# Editing a nanobody against Rhizopus translation machinery-associated protein 22

The target was translation machinery-associated protein 22 from Rhizopus.

Target sequence: MVKDKSAKLEAKLEREIKKKMASRVIIKRNERNKRKCVTSIYGLDIFGVDLKKAAKMFANRFACGSSVAKNNQGQDEIVVQGDFSDELYQLILSNWPNVPEENIDKIEEKKKKKSES

Starting nanobody, numbered sequentially: QVQLVESGGGSVQAGGSLRLSCAASGNIGSFALFGWFRQAPGKEREGVAALNKLTNKTYYADSVKGRFTVSLDNAKNTVYLQMNSLKPEDTALYYCAASRYVRYGSRLSPSGYDYWGQGTQVTVSA

Modelled complex:
């Protein structure tokens, strides 16, 4: 009986550790057209980063528009106006050591064919 | 357009060494990840080593750890694979690969790479 509560606590802690180890920071490059690119960053807040402060830092560092917005799933992300995925990858790893290299992805948004305009 | 050209393959006795080179041309400055893969007859292509250009972190399959070293010469746009203490089971066609992206689980997975060389043969005799 007492063992059951101790085992349940350990199982809960293991689940929370697994969730944090599986959490992703996703830097996504989105090329809107030949001259316009947007870079989004999802997941920094899972690692304890204040998204509004981070967006201001990115805006100042890259001299660009940078703000917090909702993605298609209603989740907060940072949207940076410009093609900064490499720079953001390096900046995030250097500025927030609690984001492990294995937990951060750098990807590109795949274009979807639009059958209607 | 990007081209990856491997060289340095050949035949060697077990215990020997070879150094593979992958010369990259085209728009290589945008790549984040370089990988070495190999495929033996009748087997699936498997990841051997990878290097993240943005962090300089390297990754190795367990079967080659301590024997193989991946490196990058930025000035020459060339990725190397130093292979020491070669074994007959290292015999394979070796491929260089590159990607602009870094995805979860992709460092030693062929699905993580968009650009591929034609391969160079390594044969290790007992």
């Amino acid at each position: 009986m007492v063992k059951d509560k101790s085992a349940k606590l350990e199982a809960k802690l293991e689940r929370e550790i697994k969730k944090k180890m599986a959490s992703r920071v996703i830097i996504k490059r989105n090329e809107r057209n030949k001259r316009k690119c947007v870079t989004s960053i999802y997941g920094l807040d899972i690692f304890g980063v204040d998204l509004k402060k981070a967006a201001k830092m990115f805006a100042n560092r890259f001299a660009c528009g940078s703000s917090v917005a909702k993605n298609n799933q209603g989740q907060d992300e940072i949207v940076v106006q410009g093609d900064f995925s490499d720079e953001l990858y390096q900046l995030i790893l250097s500025n927030w050591p609690n984001v492990p290299e294995e937990n951060i992805d750098k990807i590109e948004e795949k274009k979807k064919k639009k059958s209607e305009s | 357009q990007v081209q990856l050209v491997e060289s340095g393959g050949g035949s060697v006795q077990a215990g020997g060494s070879l150094r593979l080179s992958c010369a990259a041309s085209g728009n290589i400055g945008s790549f984040a990840l370089f990988g070495w893969f190999r495929q033996a007859p009748g087997k699936e292509r498997e990841g051997v080593a990878a290097l993240n250009k943005l962090t300089n972190k390297t990754y190795y399959a367990d079967s080659v750890k301590g024997r193989f070293t991946v490196s990058l010469d930025n000035a020459k746009n060339t990725v190397y694979l130093q292979m020491n203490s070669l074994k007959p089971e290292d015999t394979a066609l070796y491929y260089c690969a590159a990607s602009r992206y870094v995805r979860y689980g992709s460092r030693l997975s062929p699905s993580g790479y968009d650009y591929w060389g034609q391969g160079t043969q390594v044969t290790v005799s007992a």

Every structure and binding outcome described here was computed rather than measured.

## Candidate 1: V102I

All told, the V102I variant was predicted to bind more strongly than the starting design. In CDR3, the valine made a main-chain hydrogen bond to the backbone of K106, on a target strand. Isoleucine kept that bond and also reached Y89 on a target helix, so its extra carbon probably improved hydrophobic packing. This variant became the template, the design on which further edits were made.

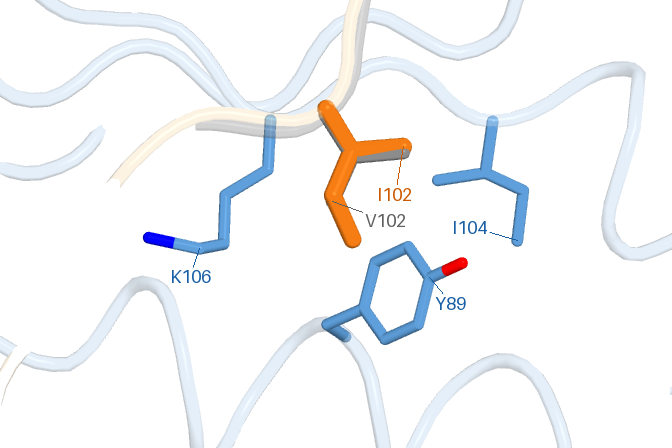
V102I, with the old side chain gray, the new one orange, and target Y89, I104 and K106 blue. These views use one predicted model apiece and draw its polar contacts as dashes; some don't hold up in repeat predictions, and the text doesn't count them.

## Candidate 2: N52F

Introduced into the template, N52F was a large setback for predicted binding. The CDR2 asparagine had hydrogen-bonded to target Y89 and E101, whereas the variant could not be placed reliably on the target. Phenylalanine's side chain cannot make those bonds and may have been too bulky, and N52 was kept.

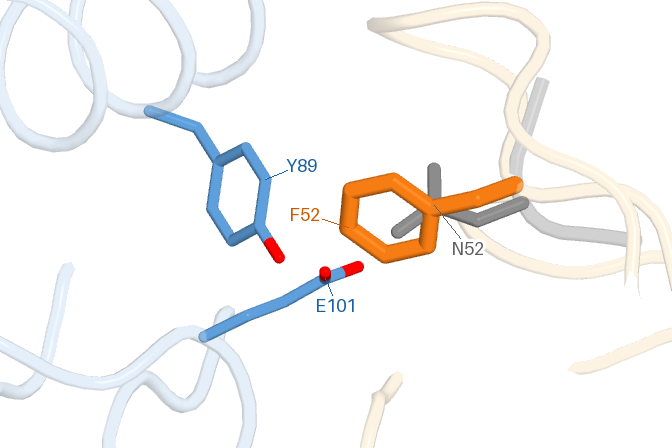
N52F beside target Y89 and E101.

## Candidate 3: R103N

Predicted binding after R103N deteriorated sharply, so the arginine stayed. This CDR3 residue only grazed target D105 and I107, both before and after, and the contacts did not explain the loss. Removing a positive charge near an acidic stretch of the target was one possible cause.

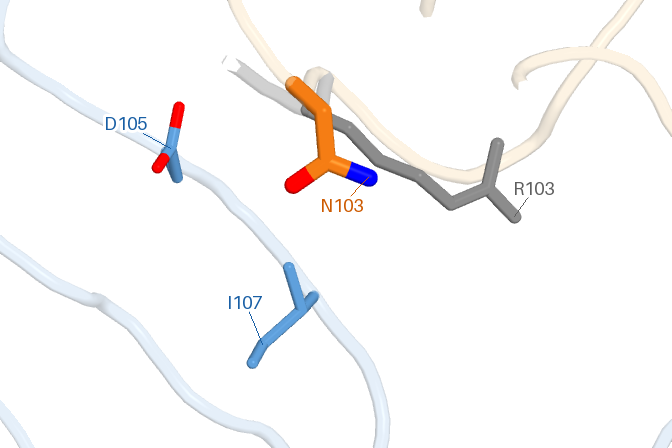
R103N beside target D105 and I107.

## Candidate 4: L54F+K57I+R100L

One would expect the L54F+K57I+R100L variant to bind far more weakly than the template. In CDR2, L54 had nestled against target D86, Y89, Q90 and K106, while K57 just brushed target E101. In CDR3, R100 had formed a salt bridge to target E108 and a backbone hydrogen bond to K106. No dependable binding mode emerged, and either crowding at position 54 or the lost positive charges could have been responsible.

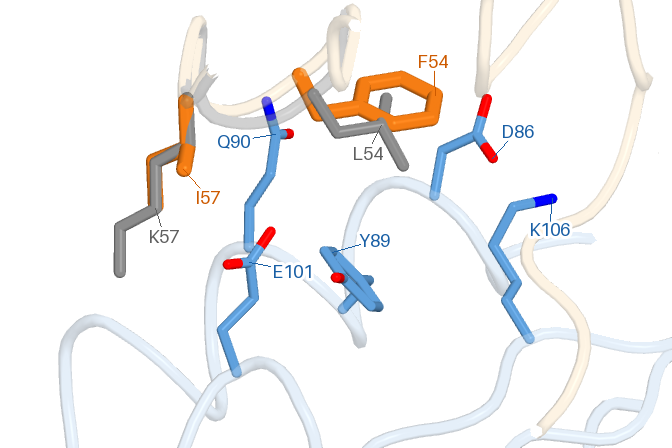
L54F and K57I overlaid on the template's pose, with target D86, Y89, Q90, E101 and K106.

## Candidate 5: I102V+R103H

Overall, the I102V+R103H variant was predicted to bind much more weakly, and its position on the target was uncertain. It gave up the isoleucine that had reached target Y89 and again replaced the arginine near target D105 and I107. Both earlier single edits were consistent with this loss, though neither edit's share could be assigned here.

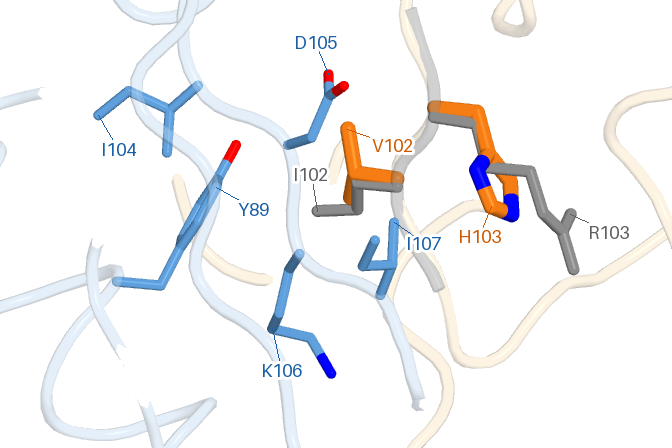
I102V and R103H with target Y89, I104, D105, K106 and I107.

## Candidate 6: L54F+T55V+Y59F

Made together in CDR2, L54F+T55V+Y59F was a major setback for modelled binding. Binder T55 had rested against target Y89, and binder Y59 had hydrogen-bonded to target E101. The edits stripped the hydroxyl from each while enlarging the closely packed L54. Any of these might have hurt, and the complex was too uncertain to say which.

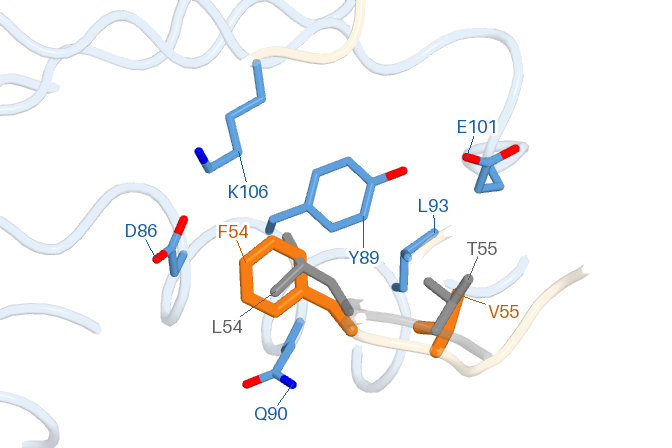
L54F and T55V with target D86, Y89, Q90, L93, E101 and K106.

## Candidate 7: L54F+R100D

Computed binding after L54F+R100D fell steeply, leaving no trustworthy arrangement to inspect. Aspartate reversed the charge of the arginine that had paired with target E108, plausibly turning attraction into repulsion. The larger ring at binder position 54 was an equally reasonable suspect.

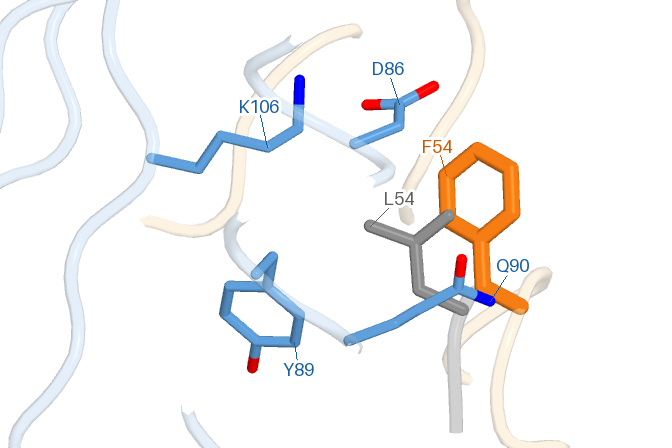
L54F overlaid on the template's pose, with target D86, Y89, Q90 and K106.

## Candidate 8: K57F+Y101F

Compared with the template, the K57F+Y101F variant was expected to bind far more weakly. In CDR3, F101 still lay against target I107 and E108 but lacked the tyrosine's hydrogen bond to E108. Binder F57 pressed against target E101, which the lysine had only skimmed. Setting a nonpolar ring beside that carboxylate in place of a positive charge may have been costly, although the edits were not separated.

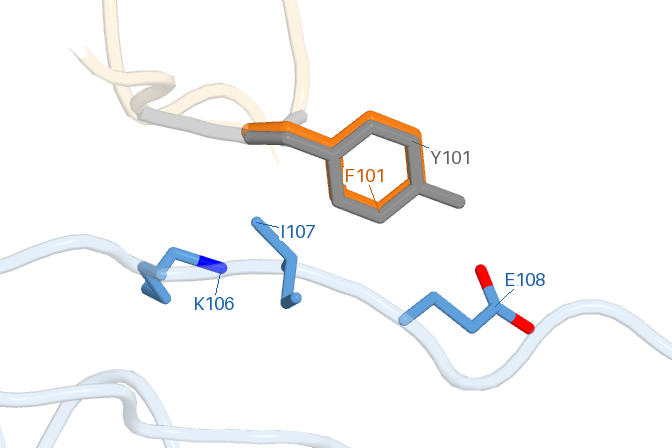
Y101F beside target K106, I107 and E108.

## Candidate 9: T55G+Y101S+R103N

Taken as a whole, the T55G+Y101S+R103N variant was predicted to bind much more weakly, with no well-defined placement. Smaller residues at binder positions 55 and 101 presumably sacrificed packing against target Y89, I107 and E108. However, R103N had been very damaging alone and might have sufficed.

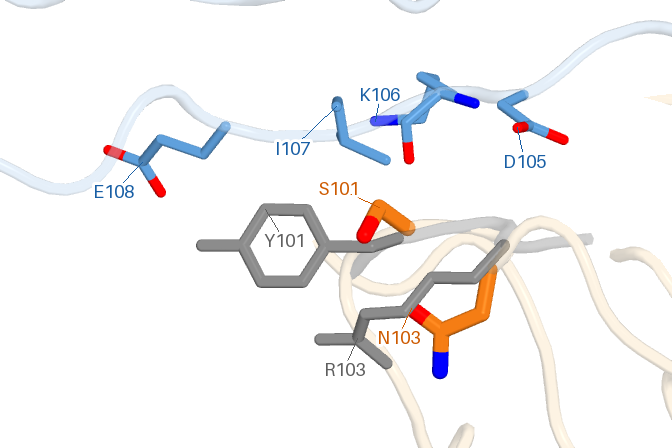
Y101S and R103N overlaid on the template's pose, with target D105, K106, I107 and E108.

## Candidate 10: L54F+Y59F+Y101F

In this binder, L54F+Y59F+Y101F was a severe setback for predicted binding. The tyrosines lost the hydroxyls suited to bonding with target E101 and E108, and the new contacts could not be read with confidence. Every candidate carrying L54F had fared badly, which cast suspicion on that edit, but it never appeared alone.

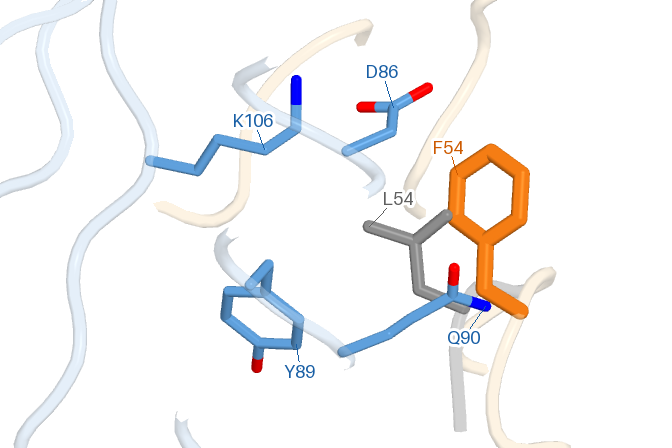
L54F superimposed on the template's pose, beside target D86, Y89, Q90 and K106.

## Candidate 11: Y59F+Y101L+Y104D

Modelled binding after Y59F+Y101L+Y104D deteriorated greatly, and the geometry of the complex was unresolved. In CDR3, Y104 had leaned on R24 in a target loop while its backbone bonded to target D105. Aspartate removed that aromatic surface and may have been repelled by D105. The other edits removed side chains that had hydrogen-bonded to target E101 and E108.

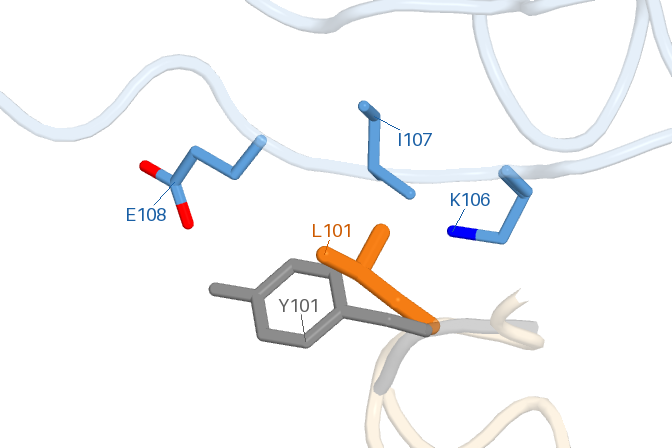
Y101L overlaid on the template's pose, with target K106, I107 and E108.

## Candidate 12: A32S+T55S

One would expect the A32S+T55S variant to bind more tightly than the template. In CDR1, A32 had scarcely met target K106, whereas serine hydrogen-bonded to it. At binder position 55, serine exchanged threonine's packing against target Y89 for contact and a hydrogen bond with target E101. Small hydroxyl groups seemed to suit these charged partners, though neither edit could be credited alone. Both joined V102I in the template.

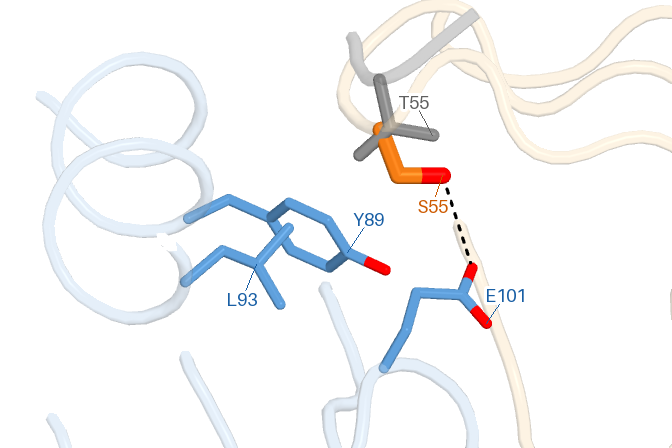
T55S beside target Y89, L93 and E101.

## Candidate 13: G29S+K53R+Y101I

All told, the G29S+K53R+Y101I variant was predicted to bind more strongly, and it became the template. In CDR2, K53 had lacked a consistent partner, but arginine formed a salt bridge with target D86. Binder I101 preserved packing against target I107 and E108 without the tyrosine's hydrogen bond, and neighbouring I102 gained packing against target K106. Position 29 in CDR1 remained in only marginal contact with target D86.

The new salt bridge was an attractive explanation, but it was not tested separately. The hydrogen bond from binder position 101 was evidently dispensable in this combination.

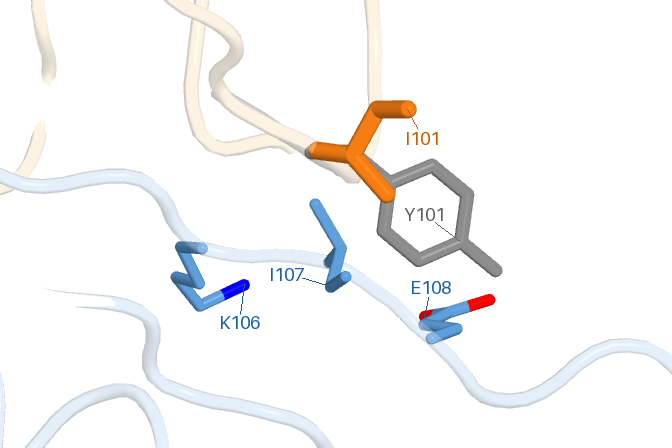
Y101I beside target K106, I107 and E108.

## Candidate 14: R53H+L54M+Y104Q

Introduced into the new template, R53H+L54M+Y104Q was a large setback for computed binding. Histidine, shorter and mostly neutral, was unlikely to sustain the salt bridge to target D86. Flexible side chains also replaced the leucine against the target helix and the ring against target R24. Without a reliable complex, these remained possible causes only.

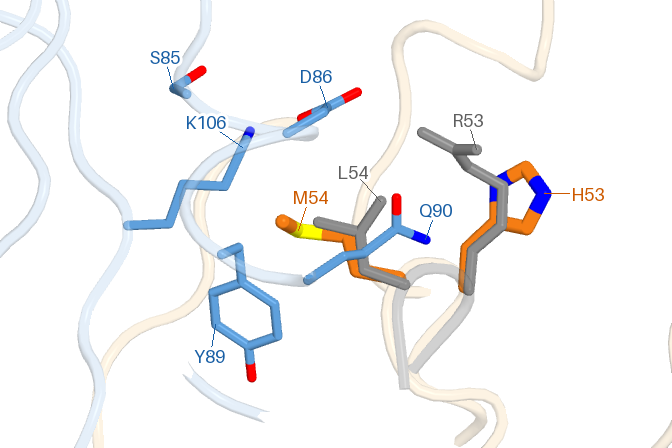
L54M and R53H overlaid on the template's pose, with target S85, D86, Y89, Q90 and K106.

## Candidate 15: S55Y+R103Y

Predicted binding after S55Y+R103Y dropped sharply, and no convincing placement was found. Binder S55 had hydrogen-bonded to target E101, and in this template binder R103 rested against target I107. Tyrosine may have been too large for the serine's niche, while at position 103 it removed a positive charge.

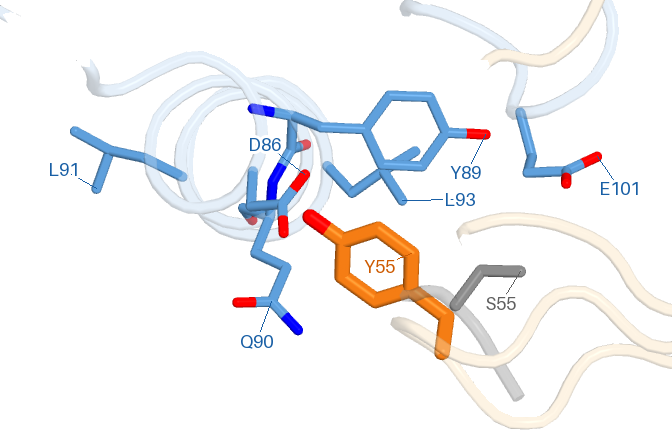
S55Y overlaid on the template's pose, with target D86, Y89, Q90, L91, L93 and E101.

## Candidate 16: I102Y

The I102Y variant was expected to bind more weakly than the template. Tyrosine kept the main-chain bond to target K106 and the contact with Y89, and traded packing against K106 for packing and a hydrogen bond with target E101. Elsewhere, binder R103 gained contact with target D105, but binder S55 lost its hold on E101 and binder Y104 came off target R24. The larger ring apparently won its new bond at the expense of existing interactions, and isoleucine was retained.

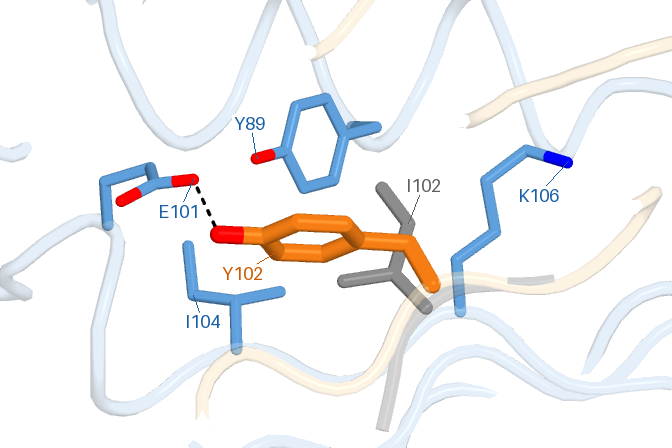
I102Y beside target Y89, E101, I104 and K106.

## Candidate 17: L54I+Y59G+I102Y

Altogether, the L54I+Y59G+I102Y variant was predicted to bind far more weakly. Binder I54 reproduced the leucine's contacts, including its backbone bond to target Q90, but G59 lost the bond to target E101, and Y102 kept only its main-chain bond to target K106.

Although binder R103 gained packing against target D105, S55 and Y104 lost theirs against target E101 and R24, respectively, and R100 lost its backbone bond to target K106. The pattern suggested a general loosening that could not be pinned on one edit.

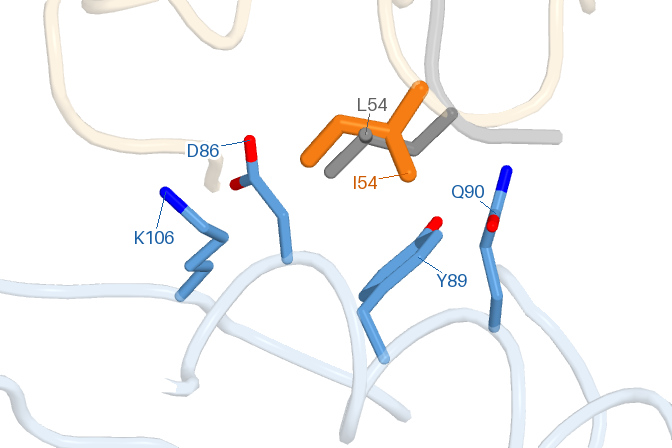
L54I beside target D86, Y89, Q90 and K106.

## Candidate 18: S55K+Y59K+I102Q

Introduced together, S55K+Y59K+I102Q was a major setback for predicted binding and left the binding mode unclear. Lysines might seem natural partners for target E101, but they probably could not reproduce the hydrogen-bond geometry of binder S55 and Y59. Glutamine also put a polar group where isoleucine had packed against target Y89 and K106.

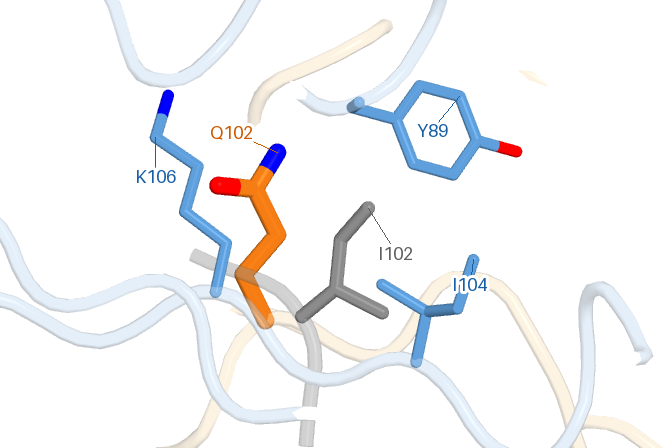
I102Q overlaid on the template's pose, with target Y89, I104 and K106.

## The final design and the target's preferences

The best design was candidate 13, carrying G29S+A32S+K53R+T55S+Y101I+V102I. It was predicted to bind far better than the starting nanobody, with a confidently modelled interface.

Final sequence: QVQLVESGGGSVQAGGSLRLSCAASGNISSFSLFGWFRQAPGKEREGVAALNRLSNKTYYADSVKGRFTVSLDNAKNTVYLQMNSLKPEDTALYYCAASRIIRYGSRLSPSGYDYWGQGTQVTVSA

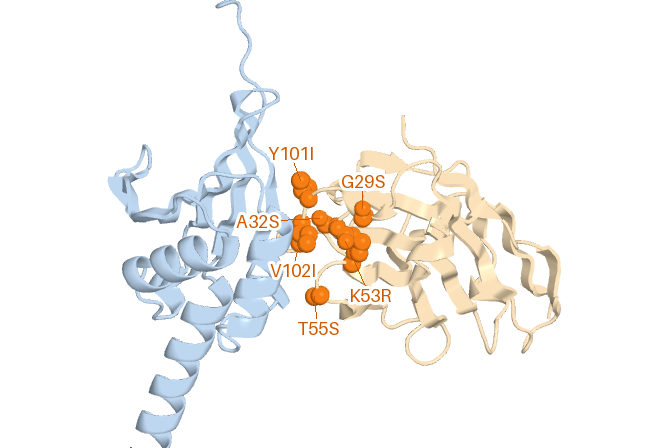
The whole final complex, with the target pale blue, the binder pale orange and side chains that differ from the start as orange spheres.

The predictions favored a CDR3 whose backbone bonded to the target strand at D105 and K106, through binder positions 100, 102 and 104. At 102, isoleucine did better than either the smaller valine or the larger tyrosine. Position 101 accepted tyrosine or isoleucine against target I107 and E108, while R100 paired with target E108 and Y104 covered target R24. Arginine was preferred at 103 despite its modest contacts.

Against the target helices, the favored design kept leucine at binder position 54 and surrounded target E101 with hydrogen bonds from N52, S55 and Y59 and a salt bridge from R107. Binder R53 and K57 met target D86 and E102, respectively, and a small hydroxyl at binder position 32 engaged target K106.

The clearest edits to avoid, each predicted to weaken binding alone, were N52F, R103N and I102Y. Less directly, the combined edits argued against aromatic bulk at binder positions 54 and 55, replacing Y59 or Y104, and removing positive charges that faced this largely acidic surface.